# Mutations in a minibinder against an Eikenella effector binding domain protein

The target is the bacterial transcription activator effector binding domain-containing protein from Eikenella; the sequence used may be a single domain of it.

Target sequence: MADLPMHSNLLAVYPHILERMKTVPGVKSVREVGDLNHLLNTADKRRMAAAVDGAVYVVFGGNSPDDSAGGGRMMKETLYFTFVLCRHNPGEKPILYEAGQTLAAIQRAFQGWDAGREYVAGPFQRTASPAIEYNDKFVFFPISFTVPVVLRAKAD

Starting binder: MTLSERILRDIADPRIDAESKRRLRFLLRKNRAIDRAKRRARRRGGASGAAELRLLERMRRAVKFAFALVMIRARGLYRRGQSRHHRRHHHRR

Folding the sequences together gives this model.
Amino acid sequence: MADLPMHSNLLAVYPHILERMKTVPGVKSVREVGDLNHLLNTADKRRMAAAVDGAVYVVFGGNSPDDSAGGGRMMKETLYFTFVLCRHNPGEKPILYEAGQTLAAIQRAFQGWDAGREYVAGPFQRTASPAIEYNDKFVFFPISFTVPVVLRAKAD
Amino acid sequence: MTLSERILRDIADPRIDAESKRRLRFLLRKNRAIDRAKRRARRRGGASGAAELRLLERMRRAVKFAFALVMIRARGLYRRGQSRHHRRHHHRR
Repeated sequence: MADLPMHSNLLAVYPHILERMKTVPGVKSVREVGDLNHLLNTADKRRMAAAVDGAVYVVFGGNSPDDSAGGGRMMKETLYFTFVLCRHNPGEKPILYEAGQTLAAIQRAFQGWDAGREYVAGPFQRTASPAIEYNDKFVFFPISFTVPVVLRAKAD
Repeated sequence: MTLSERILRDIADPRIDAESKRRLRFLLRKNRAIDRAKRRARRRGGASGAAELRLLERMRRAVKFAFALVMIRARGLYRRGQSRHHRRHHHRR
């Protein structure tokens, strides 16, 4: 995978997020959320986008400027990522308690993590997460983080 | 409340950003197409109709999954909009 710095790619940290999430206990797979058309592949493929037990879906929640671009030569951006842990819930098992262990592991892996000055301008920080979502046989547990990045204005 | 009704409610919410609304409209179209296809498969019946109904149920689950992800992202954006109301551009802070 091309390993570009944040000045060349605002999402330079993204591949490193995927690799780190793969090391988290309780995370069985790491999946990217791509184009909705691909997620809703039709019957002709027999494979459709579906919730997978133990998967974490990495959702990029956008970026926002922390610094006005007025006359400044440095623009600091905050990136938002939501990790969505998916667990199969057929009914009777204590899925909330078990999910808590994996959510804690995700938080420990990412809270305060500094992926390197090439990719980020500071560590990941926990931020408010969207509500838990229930979907027939699955429960989705979102946990969100911010991470700062910096761009320097082009000299010319 | 049907899945289509849930999706329509969120499309109507003025706090949801335009990109998320475009995605929700796409999901609504797919869900309605599934509904129509299920009615046709039921009228056809037999082993062929039953097999198609199974496939359409898998497609519905995929739509529900995509809906959950779109809403998780959209609600994250909304929360940031609430917080940004108190923030100024950093050059003025």

All structures and effects on binding are computed rather than measured, and may be mistaken.

## 1. H91R

The starting design is the first baseline. Its H91, here changed to arginine, lies in a loop near the C-terminus and makes no lasting contact with the target. The variant is predicted to bind about as well, and the baseline stands. R91 forms a salt bridge with target D67, while a few contacts shift elsewhere. An ion pair on a loop may gain little because water competes for both charges.

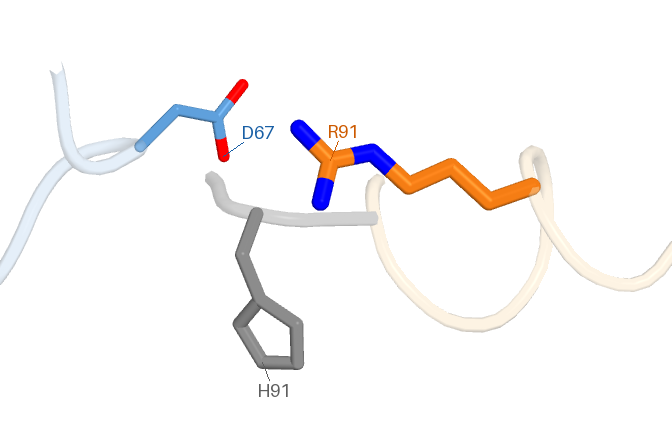
H91R beside target D67, with the old binder laid onto the new pose, the old side chain in gray, the new one in orange and the target residue in blue. Throughout, dashed lines are the polar contacts of just the one model drawn; the text counts only contacts that most of the models share.

## 2. A66M

Binder A66, in helix 3, only grazes target L36, and this mutation lengthens it to methionine. The result is predicted to bind worse, so alanine stays. The variant cannot be placed reliably on the target, leaving its contacts unknown. Possibly the helix lies too close to the target here to admit a long side chain.

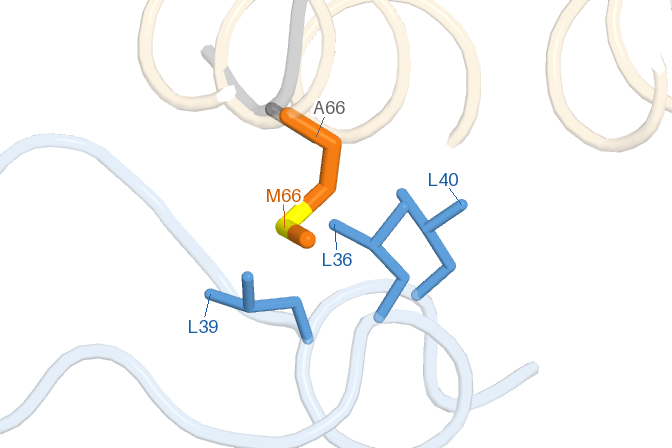
A66M laid onto the baseline pose, with target L36, L39 and L40.

## 3. V70I/I72V

In helix 3, binder V70 rests against target L36, while binder I72 sits among target V84, P130, E133, F140 and P142. V70I adds a carbon to the first and I72V removes one from the second. Together they give a design that is predicted to bind worse, and neither is kept. No dependable model of the complex emerges. Valine may underfill the largely nonpolar site at 72, or isoleucine may crowd position 70, but the effects cannot be separated.

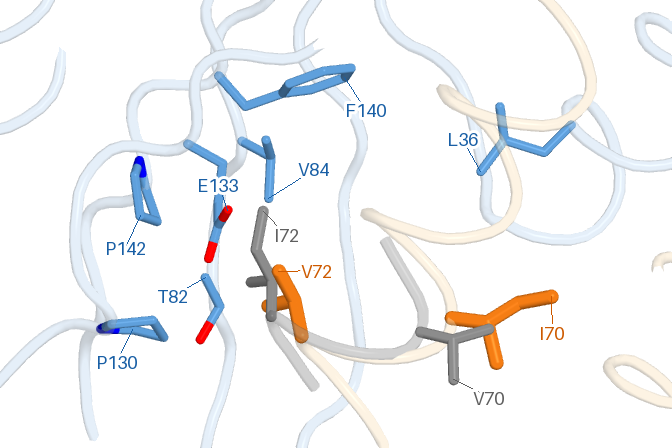
V70I/I72V with target L36, V84, P130, E133, F140 and P142.

## 4. H90Q

Glutamine replaces binder H90, a loop residue with no regular partner on the target. Predicted binding is essentially unchanged, and the mutation is not retained. Q90 likewise finds no partner. Elsewhere, binder A62 gains contact with target M48 and binder L27 loses target L36. One polar side chain probably serves as well as another at a position that does not engage the target.

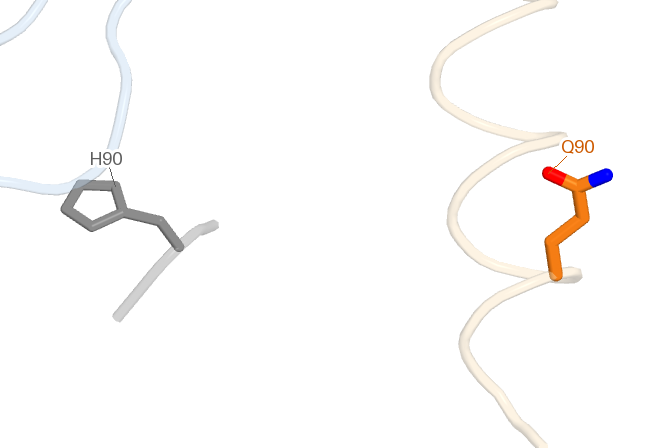
H90Q with the old binder laid onto the new pose and no target residue near enough to draw.

## 5. K64R

Binder K64, in helix 3, lies against target D136, forms a salt bridge with it, and hydrogen bonds through its backbone to target N135. Arginine preserves the positive charge. The variant is predicted to bind worse and is set aside. Its position on the target is uncertain, so contacts offer no explanation. Charge alone seems insufficient, and the broad guanidinium group may fit less well than lysine's compact amine.

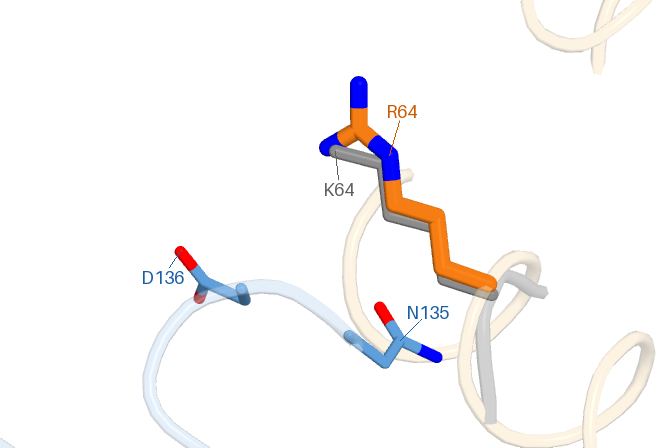
K64R with target N135 and D136.

## 6. F65V/A66L

The ring of binder F65, in helix 3, nestles among target A49, A50, A51, Y57 and F140, and the adjacent binder A66 brushes target L36. With the first reduced to valine and the second enlarged to leucine, the design is predicted to bind worse. Both mutations are dropped, and there is no trustworthy pose to inspect. Valine probably cannot fill the ring's place, and leucine may cause the crowding suspected for A66M. Either could account for the loss.

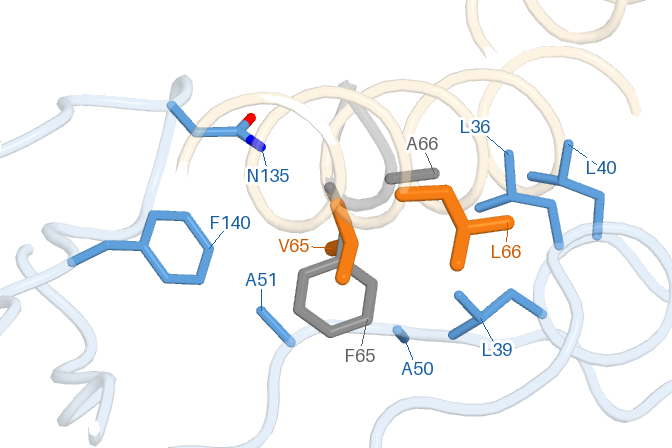
F65V/A66L laid onto the baseline pose, with target L36, L39, L40, A50, A51 and F140.

## 7. R79L

Farther along helix 3, binder R79 donates a hydrogen bond to the backbone of target S129. With leucine in its place, the variant is predicted to bind far better and becomes the baseline. L79 lies against A128, S129 and P130 in a target loop, while binder K64 loses its packing against target D136. Alanine and proline offer a nonpolar surface, and covering it with leucine is likely worth more than a hydrogen bond from a flexible, strongly hydrated arginine.

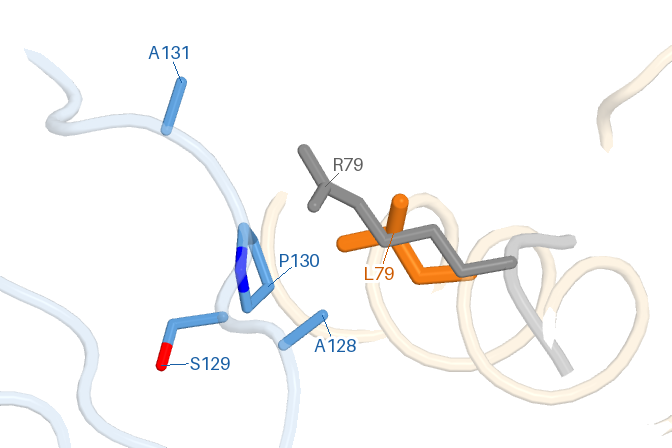
R79L with target A128, S129, P130 and A131.

## 8. F65Y/R73P

F65Y adds a hydroxyl to the helix 3 ring that meets target A49 to A51, Y57 and F140. In the same helix, R73P replaces an arginine that, in the starting design, touches target V59 and hydrogen bonds to the backbone of target F60. This pair is predicted to bind far worse and is discarded. No clear binding arrangement is found. Proline lacks the amide hydrogen that a helix relies on and may distort it, while the hydroxyl may be buried without a partner. Neither mutation is tested alone.

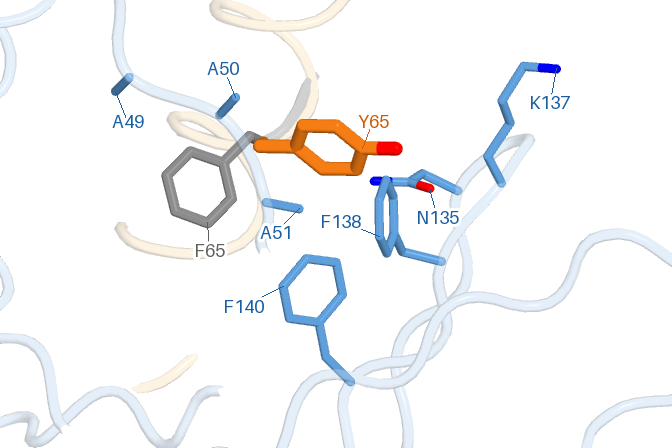
F65Y laid onto the baseline pose, with target A49, A50, A51, N135 and F140.

## 9. F26I/R80F

Binder F26, in helix 2, contacts target N37 and L40 and becomes isoleucine. Binder R80, in helix 3, touches target Y80, hydrogen bonds to the backbone of target G61, and becomes phenylalanine. The variant is predicted to bind better, and both mutations enter the baseline.

I26 has no persistent target contact in this model, whereas F80 spreads across target strand residues N63, S64, T78 and Y80. The backbone of binder G76 also gains a hydrogen bond to target Y80, and binder L27 reaches target L40. A flat ring covering the strand surface is a plausible source of the gain, although a contribution from F26I cannot be excluded.

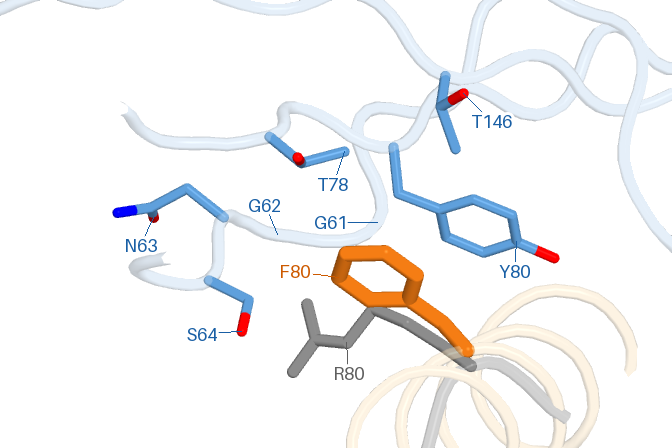
R80F with target G61, N63, S64, T78 and Y80.

## 10. M59L/L69V

Both mutations exchange nonpolar side chains in helix 3, where binder M59 skims target M48 and binder L69 presses against target V33 and L39. The design is predicted to bind far worse, leaving the baseline in place. L59 only brushes target L40 and T42, and V69 contacts target F140 instead of leucine's partners. Binder R58 also loses a hydrogen bond to the backbone of target K45. Short, branched valine may fail to reach into the hydrophobic patch, though M59L could share responsibility.

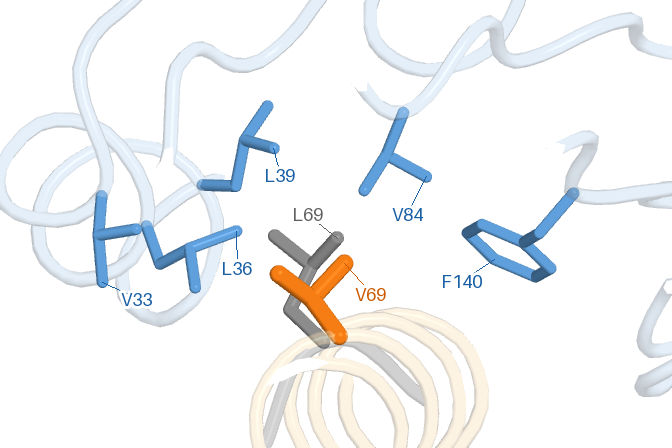
L69V with target V33, L36, L39, V84 and F140.

## 11. R84Q

Binder R84, late in helix 3, leans on target S64 and forms a salt bridge with target D66. Substituting glutamine makes no appreciable difference to predicted binding, and arginine remains. Q84 keeps the S64 contact and hydrogen bonds to D66, suggesting that a neutral polar group can stand in for the charge here.

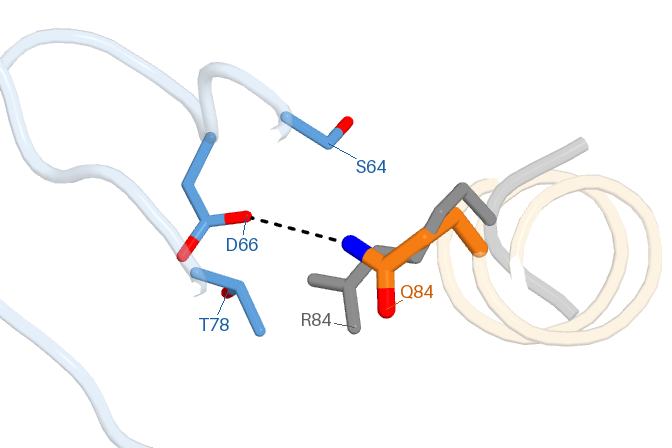
R84Q with target S64, D66 and T78.

## 12. A62S

This mutation adds a hydroxyl to binder A62, a helix 3 residue in light contact with target L40, M48 and A49. The serine variant is predicted to bind far worse and is rejected. Its pose is too uncertain to yield contacts. The hydroxyl may lose its water without finding a partner among these nonpolar side chains, and serine also favors a helix less than alanine does.

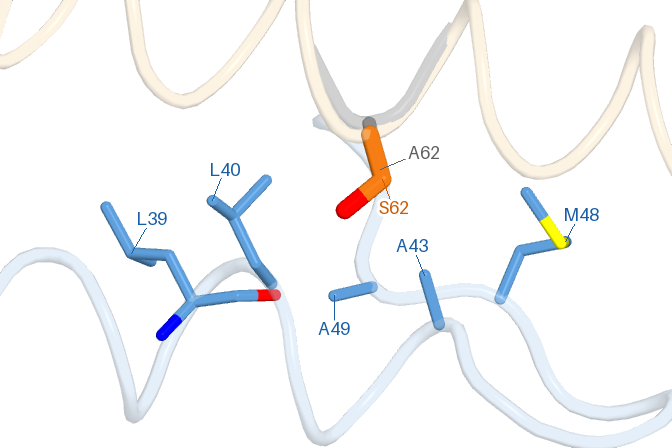
A62S laid onto the baseline pose, with target L39, L40, A43, M48 and A49.

## 13. I26A/L69M

Alanine replaces binder I26, which has no stable target contact from helix 2, and methionine replaces binder L69, the helix 3 partner of target V33 and L39. The combination is predicted to bind far worse and is not carried forward. The complex cannot be modelled with confidence. Taken with M59L/L69V, this suggests that the patch prefers leucine's particular shape, but both variants carry a second mutation, so the inference is tentative.

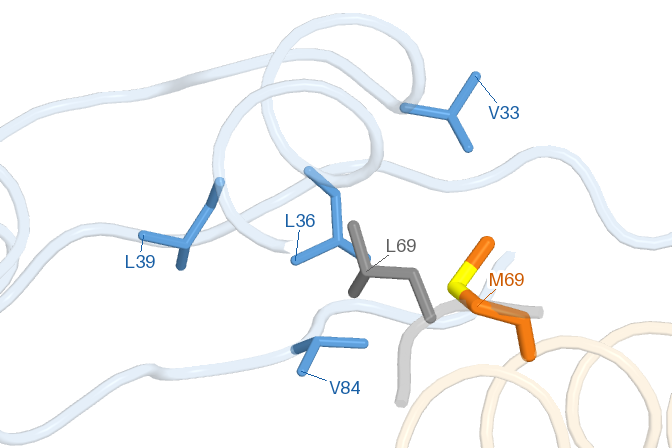
L69M with target V33, L36, L39 and V84.

## 14. R61D/R73H

In helix 3, binder R61 lies at the fringe of target D136, and binder R73 rests on target V59. R61D reverses a charge, and R73H introduces a compact ring. The resulting design is predicted to bind better and takes over as the baseline.

D61 lies against target K137 and forms a salt bridge with it, while H73 touches both target L36 and V59. Elsewhere, binder R6 and R22 gain hydrogen bonds to the target's Y134 backbone and N37, respectively, and binder K64 loses its backbone hydrogen bond to target N135. Aspartate probably complements the nearby lysine, and histidine may cover the nonpolar surface better than arginine. Their separate contributions are unknown.

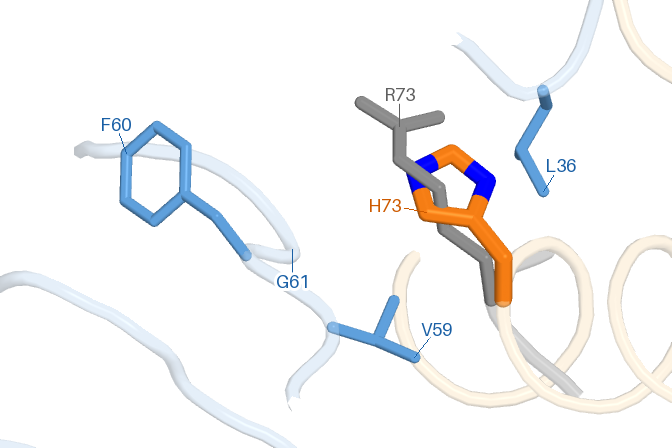
R73H with target L36, V59, F60 and G61.

## 15. E19N/L77I

Binder E19, in helix 2, has only a glancing contact with target N37, as does binder L77, in helix 3, with target G61 and Y80. With asparagine and isoleucine in their places, the variant is predicted to bind much as before, and the baseline is kept. N19 holds no consistent contact, and I77 grazes the same residues as leucine. Both positions seem too peripheral for these substitutions to matter much.

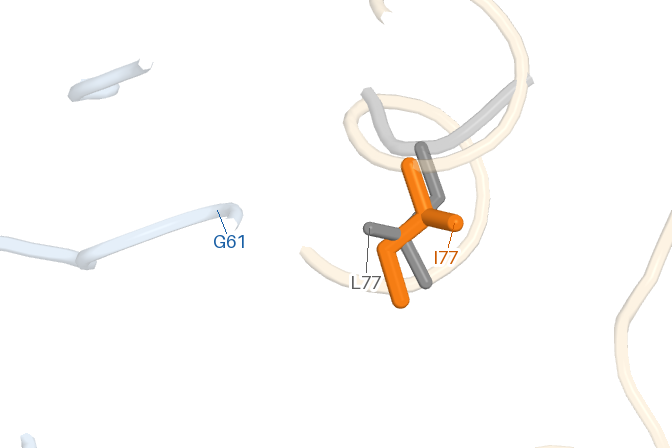
L77I with target G61.

## 16. R22L/K30E

In helix 2, binder R22 hydrogen bonds to target N37, and binder K30 to the backbone of target L40. R22L removes a positive charge and K30E reverses another. Predicted binding stays about level, so neither is adopted. L22 has no settled contact, E30 rests against target T42, and binder R84 gains a hydrogen bond to the backbone of target P65. The lost hydrogen bonds may be worth little, or the new contacts may offset them.

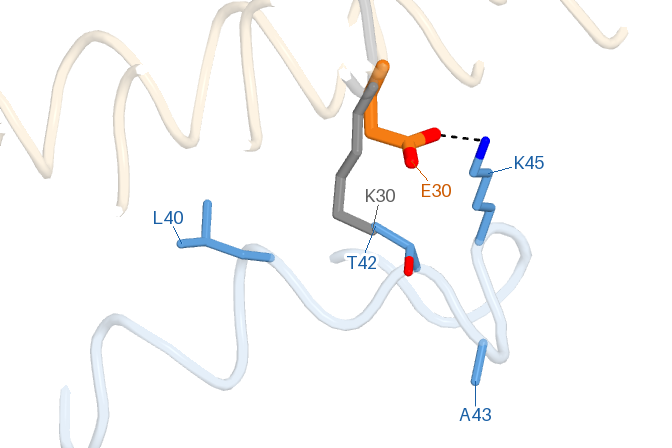
K30E with target L40, T42, A43 and K45.

## The final design and the target's preferences

The best design is variant 14, which carries F26I/R61D/R73H/R79L/R80F and is predicted to bind far better than the start, with a confidently modelled interface.

Final binder: MTLSERILRDIADPRIDAESKRRLRILLRKNRAIDRAKRRARRRGGASGAAELRLLERMRDAVKFAFALVMIHARGLYLFGQSRHHRRHHHRR

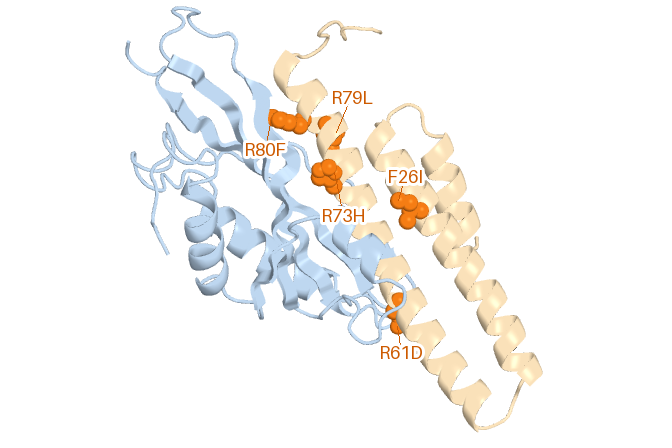
The whole final complex, with the target in pale blue, the binder in pale orange and the side chains that differ from the start as orange spheres.

The predictions favor a binder whose helix 3 presents a closely fitted nonpolar face. Binder F65 meets target A49 to A51, Y57 and F140; binder L69 meets target V33, L39 and V84; and binder I72 meets target V84, P130 and P142. Leucine at binder position 79 extends this face onto the target loop around P130 and is the only predicted gain traced to a single mutation. With support from paired mutations only, the predictions also favor phenylalanine at 80 over the target strands, histidine at 73 beside target L36 and V59, and aspartate at 61 opposite target K137.

They further favor keeping alanine at binder positions 62 and 66, and lysine at 64 opposite target D136. Positions 19, 22, 30, 77, 84, 90 and 91 appear tolerant of the substitutions tried. The changes to avoid, on these predictions, are serine at 62, arginine at 64 and bulk at 66 and, less certainly, proline within helix 3 or reshaping of the binder's F65, L69 and I72.